Designing a nanobody against a Saprospirales CBS domain-containing protein

The starting design is a 115-residue nanobody that sits against a largely helical patch of its target, a CBS domain-containing protein from Saprospirales. It uses all three of its binding loops (CDRs) and part of its framework. All structures here are models, and computation alone decides whether a swap strengthens, weakens or maintains binding.

Target sequence: MMNEKISTIMTTEVITVGPEDNLDHAKQLLEEHEVEHLPVVDDGKLVGILSYYDLWEVNKEFKEYSKVKVKEIMTRKVVHLEPNDKIGTATEVLLHNLFQAIPITDSDRNLVGIVTNLDILWYAYKKEYPKHYENFKYFK

Starting nanobody: EVQLVESGGGLVQAGESLRLSCAASGSTFSFYFTGWYRQPPGKQREGVAAISKRGVTYYAESVKGRFAISKANAKNTVYLQMNSLRPEDTAVYYCKVMSSDGTYWGQGTQVTVSS

This is the structural model for those sequences.
């Protein structure tokens, strides 16, 4: 059921960027880690989110990315949840969320994790088909 | 080196439909976004629609509900279905991809919508 806590499925090793980082660094992280989005953190605090779509929309040549800071194009109004929130709540937010991922913060807005559509899919798969999950988890 | 070839443009009357195709060749497995820009007569190039590697779609407000972007990964081809066309949709339509080594543009295909 989706009443379990987000903390049981969230990814805690989150790839992030700072608001003062240049877009070329952000692009490198997106490519290297094969993620579609990066939470933007300043001194541990969540201040925004950056996606491949933000890079596509900026419509600049890649060699110009060193002159553009993350804070100039990031989304500042970021939906986020806490580790003790329910997986069902995360699912509802993801169904309406443009970025396909939810940053997870503590009560002081420190970033502590991230939950993606894939995390929800693996959760549902594991709950309904645990023996199949054991066979396929190598591909996770 | 990525090469992009657009097709499907033409002259149509308002209210009709067209489907644009963008076939990609070269190093196509690293595409992060593929999409369409257009340049109306005498105006700057503007974004129309984009689709991410994972299939998430994005649209300019002026085309939402009328245009649909899709892709056929097996063919390295992106499609733009343009329904309920209006004279203001008249433009040269350019395919654009964002990949690991750069941004690439097609040559453009003309779409003309008469009233």

Residues are numbered sequentially along each chain, without an antibody numbering scheme. In CDR1, the nanobody's Tyr32 lies against target Glu31 and Tyr52, while its Phe33 meets the target's aromatic cluster of Tyr52, Tyr53 and Trp56. The nanobody's Tyr37, Ala50 and Lys96 also gather around target Trp56. In CDR2, Ser52 and Arg54 reach target Glu36, and in CDR3, Met98 rests on target Tyr52, Leu55 and Phe62. Every swap below is in the nanobody.

1. What does Asp101Asn do in CDR3? Result: predicted binding is unchanged. Aspartate and asparagine both only graze target Phe62, so the negative charge that is removed probably contributes little to the interface. The starting design is kept.

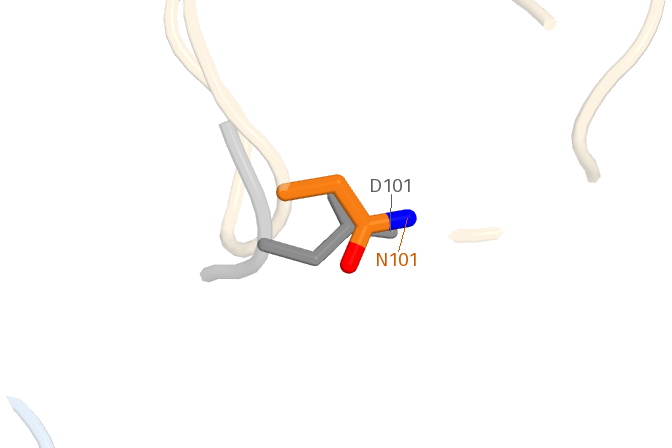
Asp101Asn, with no target residue near enough to draw; close-ups show the old side chain in gray, the new one in orange and target residues in blue. These views use one predicted model apiece and draw its polar contacts as dashes; some don't hold up in repeat predictions, and the text doesn't count them.

2. How does the design respond to Phe33Gln in CDR1 with Ala50Phe in CDR2? Result: the variant underperforms in silico. Phe33 covers the target's aromatic cluster and Ala50 sits against target Trp56, but after the swaps the nanobody cannot be placed with confidence. Glutamine may be too polar for that surface, or phenylalanine too large for the space alanine occupies. The two effects cannot be separated, and neither swap is kept.

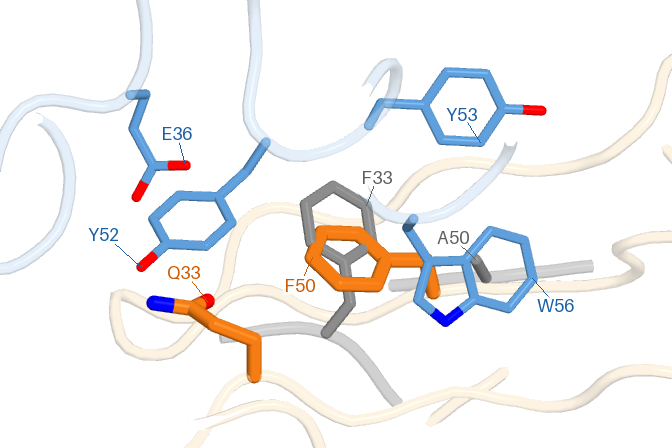
Phe33Gln and Ala50Phe, with target Glu36, Tyr52, Tyr53 and Trp56.

3. What follows from Tyr32Arg in CDR1 with Arg54Asn in CDR2? Result: predicted binding is greatly improved. Where Tyr32 lies against target Glu31 and Tyr52, Arg32 stays on Tyr52 and forms a salt bridge with target Glu36. Asn54 only skims Glu36, on which Arg54 rests, and the nanobody's Ser52 loses its hydrogen bond to that residue. Arginine plausibly suits position 32 because its long stem can lie on a ring while its charged tip reaches an acid, though the gain belongs to the pair. This becomes the best design so far.

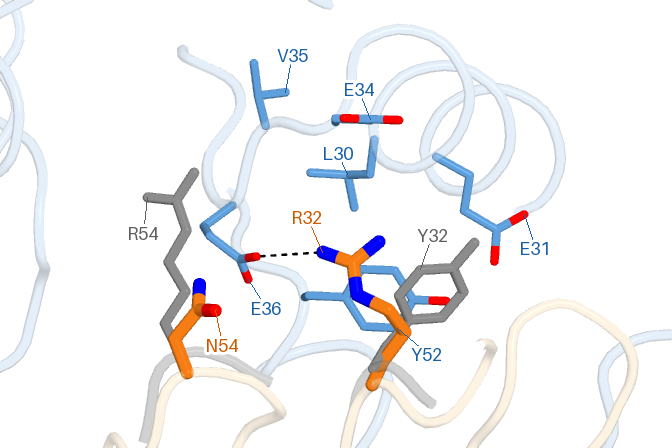
Tyr32Arg and Arg54Asn, with target residues including Glu31, Glu36 and Tyr52.

4. What is the effect of Phe33Ile alone? Result: the variant comes out ahead in the prediction. Isoleucine meets the same three target residues as phenylalanine: Tyr52, Tyr53 and Trp56. The gains appear around it, as the nanobody's Arg32 forms a salt bridge with target Glu31, its Tyr37 hydrogen-bonds to the backbone of target Glu57, and its Ala50 reaches target Tyr53. A more compact hydrophobic side chain may let the surfaces settle closer together. Ile33 is carried forward in the new best design so far.

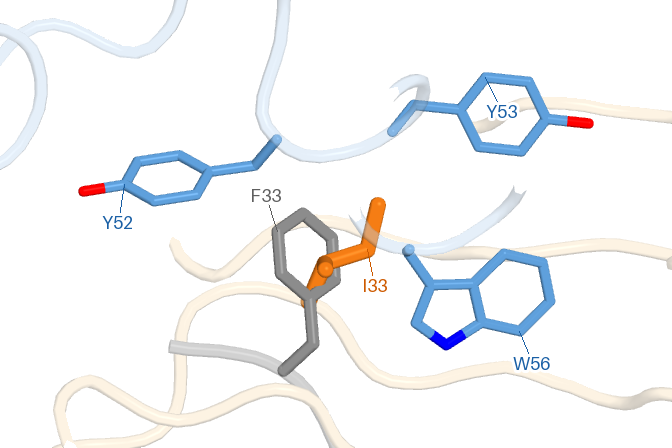
Phe33Ile, with target Tyr52, Tyr53 and Trp56.

5. How does Ile33Gly fare together with Gly102Pro in CDR3? Result: predicted binding is sharply reduced. Gly33 leaves the aromatic cluster and just brushes target Glu31, while Pro102 loses glycine's faint contact with target Phe62. The nanobody shifts, giving up Arg32's contacts with target Glu31 and Tyr52 and Tyr37's bond to the target Glu57 backbone. Removing a central hydrophobic side chain is a likely cause, although proline may also distort CDR3. Both swaps are dropped.

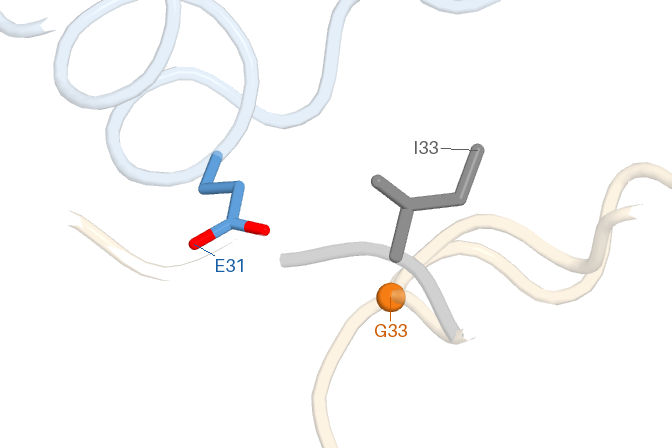
Ile33Gly, with the old binder laid onto the new pose and target Glu31 drawn.

6. What happens with Gly55Tyr in CDR2? Result: it ranks worse than the best design so far. Neither residue makes a lasting contact with the target, so the contacts do not explain the loss. Glycine allows backbone angles that are difficult for other residues, and the loop may need that freedom. Gly55 stays.

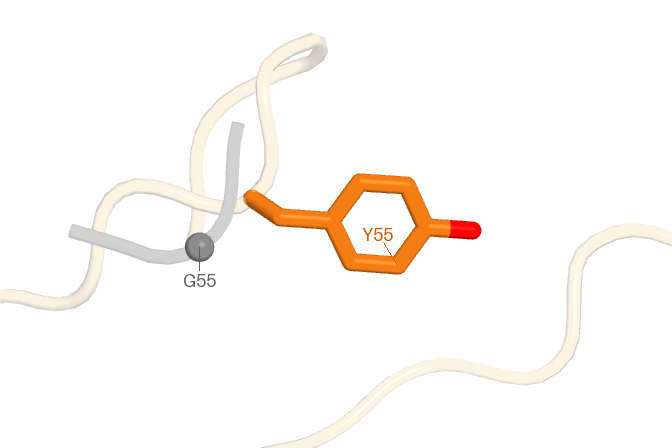
Gly55Tyr, with no target residue close enough to draw.

7. What comes of Ser52Ile in CDR2 with Ser99Glu in CDR3? Result: the variant falls far behind in the prediction. In the best design so far, Ser52 again hydrogen-bonds to target Glu36, whereas isoleucine can only lean against it. Ser99 grazes target Phe62, and Glu99 adds just a faint contact with target Lys27. The backbone of the nanobody's Lys96 also loses a hydrogen bond to target Trp56. The lost bonds may account for the decline, but neither swap is tested alone, and neither is kept.

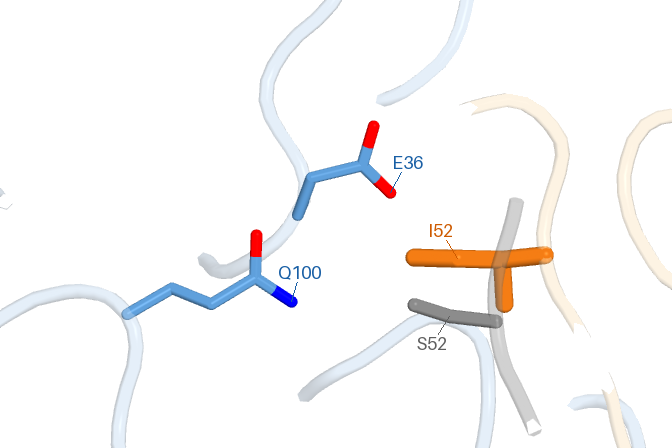
Ser52Ile, with target Glu36 and Gln100.

8. What does Val97Ala do in CDR3? Result: predicted binding stays about the same. Valine's marginal contact with target Trp56 disappears, and the nanobody's Ser100 comes to rest against target Glu31. This side chain seems to matter little to the interface, despite lying between two that are closely engaged. Val97 remains.

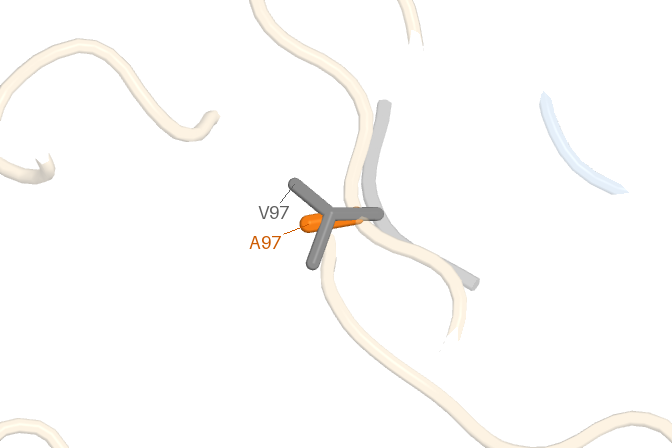
Val97Ala, with no target residue within drawing range.

9. How do Ile33Met and Gly35Asp perform together in CDR1? Result: the variant ranks far worse. Ile33 sits on the aromatic cluster and Gly35 lies just within reach of target Trp56, but the variant has no reliable modelled position. Methionine is still hydrophobic, so a charged side chain crowded beside Trp56 is the more obvious suspect, although this pairing cannot prove it. Both swaps are discarded.

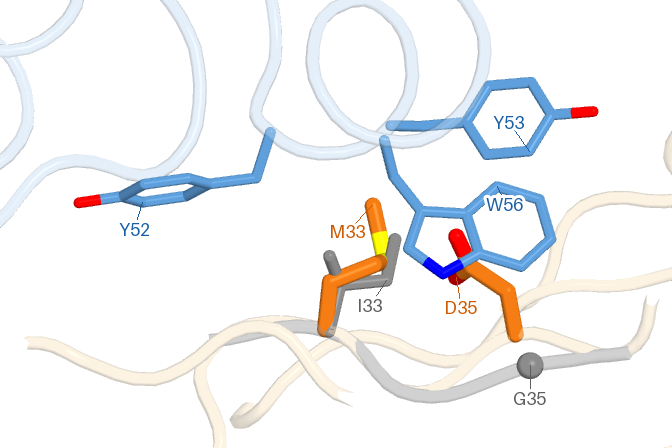
Ile33Met and Gly35Asp, laid onto the earlier design's pose, with target Tyr52, Tyr53 and Trp56.

10. What is the effect of Asn54Gly in CDR2 with Thr103Asn in CDR3? Result: the variant outperforms the best design so far in silico. In that design's model, Asn54 hydrogen-bonds to target Glu36 and lies against Glu36 and Gln100. Gly54 bonds to Glu36 through its backbone instead, which suggests that no side chain is needed here. Thr103 only brushes target Glu61 and Phe62, while Asn103 hydrogen-bonds to the backbone of target Lys60. Either change could supply the gain, and both are carried forward.

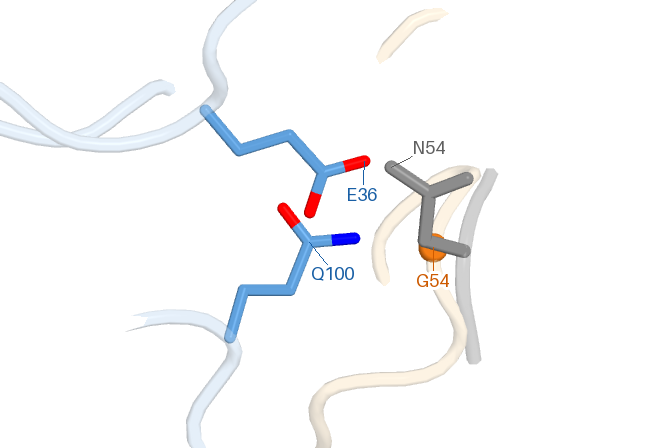
Asn54Gly, with target Glu36 and Gln100.

11. What follows from Gly35Tyr in CDR1 with Lys96Thr in CDR3? Result: predicted binding is much reduced. Lys96 lies along target Trp56, exchanges hydrogen bonds with it and also bonds to target Asn59. Threonine is probably too short to do the same, and tyrosine adds a large ring where Gly35 sits near Trp56. Either could explain why no dependable pose emerges. The best design so far stands.

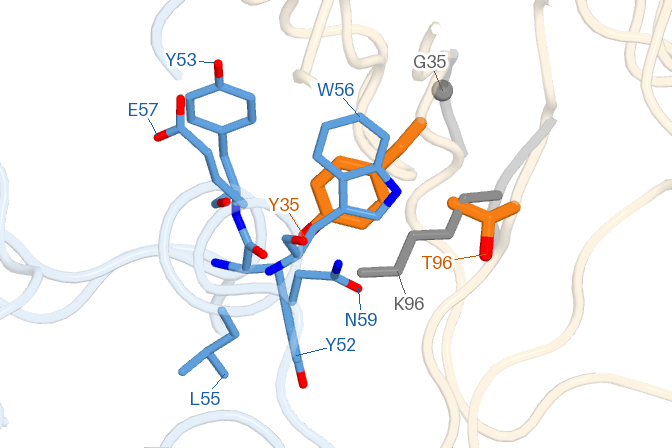
Lys96Thr and Gly35Tyr, laid onto the earlier design's pose, with target residues including Trp56, Glu57 and Asn59.

12. How does Thr57Leu fare in CDR2? Result: the variant comes out level in the prediction. Leucine makes fuller contact with target Leu98, which threonine only skims. The two hydrophobic side chains are a reasonable chemical match, but an added contact does not guarantee a gain. Thr57 is retained.

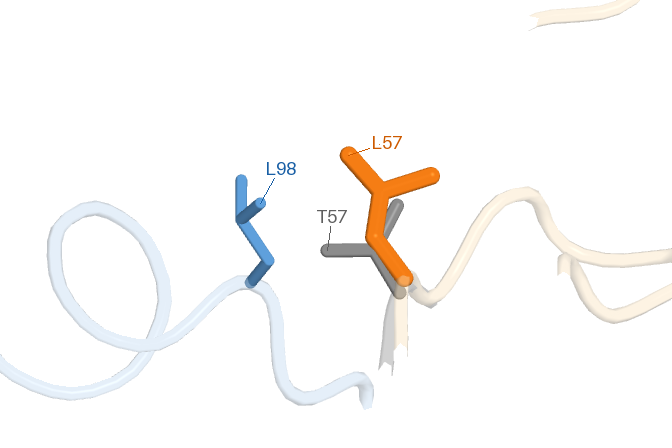
Thr57Leu, with target Leu98.

13. What happens with Gly35Ala in CDR1 and Ser52Thr in CDR2? Result: the variant underperforms by a wide margin in silico. Each swap adds only a methyl group, yet the model no longer settles on a trustworthy pose. There may be no spare room at Gly35, beside target Trp56, or threonine's branch may disturb the bond that Ser52 makes to target Glu36. Every variant with a side chain at position 35 loses its pose, though each carries a second swap. Neither change is kept.

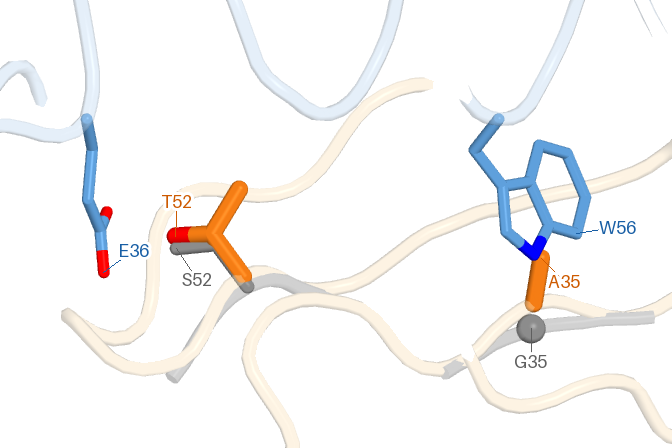
Ser52Thr and Gly35Ala, laid onto the earlier design's pose, with target Glu36 and Trp56.

14. What comes of Thr57Trp in CDR2 with Lys96Tyr in CDR3? Result: predicted binding drops steeply. Trp57 rests on target Leu98, and Tyr96 still lies against target Trp56 but makes none of lysine's hydrogen bonds to Trp56 and Asn59. The nanobody's Ile33 and Ala50 lose target Tyr53, and its Tyr37 loses the bond to the target Glu57 backbone. New contacts from Arg32 to target Glu31 and from Asn103 to target Phe62 do not compensate. Since leucine is tolerated at position 57, losing the lysine seems the likelier cause, though tryptophan's bulk may contribute. Both swaps are set aside.

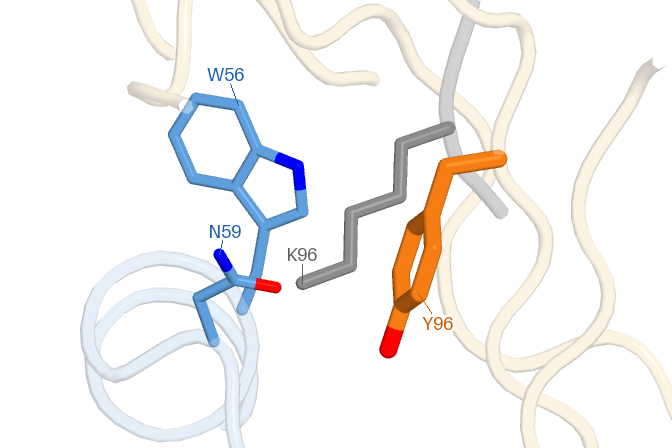
Lys96Tyr, with target Trp56 and Asn59.

15. How does the design respond to Tyr58Trp in CDR2 with Asp101Thr in CDR3? Result: it ranks worse. Tyr58 lies against target Tyr53 and hydrogen-bonds to target His37, while tryptophan keeps only the Tyr53 contact. Thr101 grazes target Phe62 much as aspartate does. Because Asp101Asn is neutral, the missing tyrosine hydroxyl is the more plausible explanation. Neither swap is adopted.

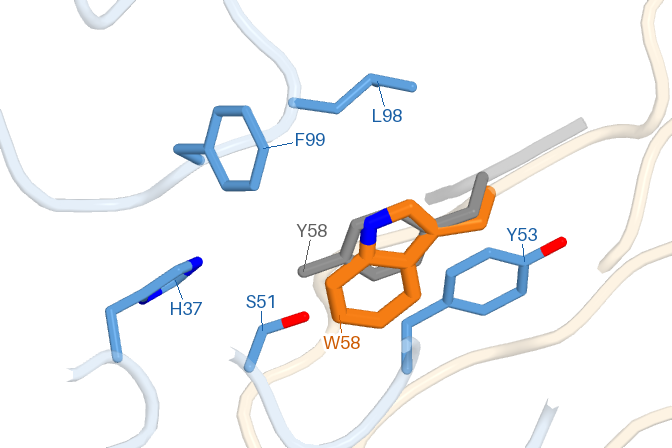
Tyr58Trp, with target His37, Ser51, Tyr53, Leu98 and Phe99.

The best design overall is variant 10, which differs from the start by Tyr32Arg, Phe33Ile, Arg54Gly and Thr103Asn. Its predicted binding is greatly improved over the starting design's, and its interface is modelled with confidence.

Final nanobody: EVQLVESGGGLVQAGESLRLSCAASGSTFSFRITGWYRQPPGKQREGVAAISKGGVTYYAESVKGRFAISKANAKNTVYLQMNSLRPEDTAVYYCKVMSSDGNYWGQGTQVTVSS

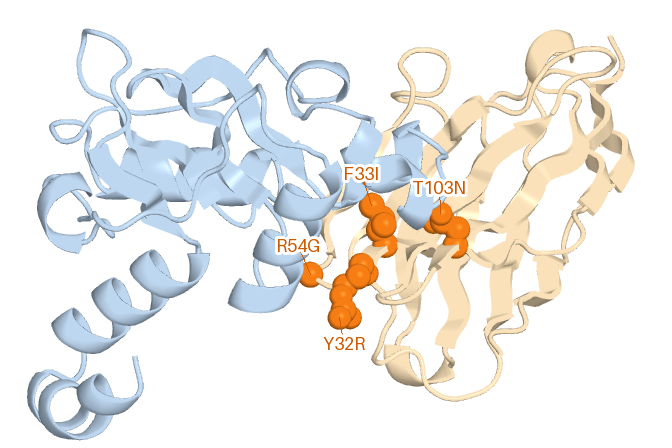
The whole final complex, with the target in pale blue, the binder in pale orange and the side chains that differ from the start as orange spheres.

What does this target want from a binder? The predictions favor hydrophobic cover for its Tyr52, Tyr53 and Trp56, with the binder's compact Ile33 preferred to phenylalanine. The binder's Tyr37, Ala50 and Met98 complete that core, and its Lys96 supplies both a long stem to lie on target Trp56 and hydrogen bonds to Trp56 and Asn59.

Around the core, the predictions favor charged and polar partners: binder Arg32 for target Glu31, Ser52 and the Gly54 backbone for target Glu36, Tyr58 for target His37, and Asn103 for the target Lys60 backbone. Much of this evidence comes from paired swaps, so individual contributions remain uncertain.

The swaps tested singly at binder positions 57, 97 and 101 make little predicted difference. The predictions argue against tyrosine in place of the binder's Gly55 and, less directly, against adding bulk at positions 35, 50 and 52, stripping the hydrophobic side chain from position 33, or giving up the hydrogen bonds of Lys96 and Tyr58.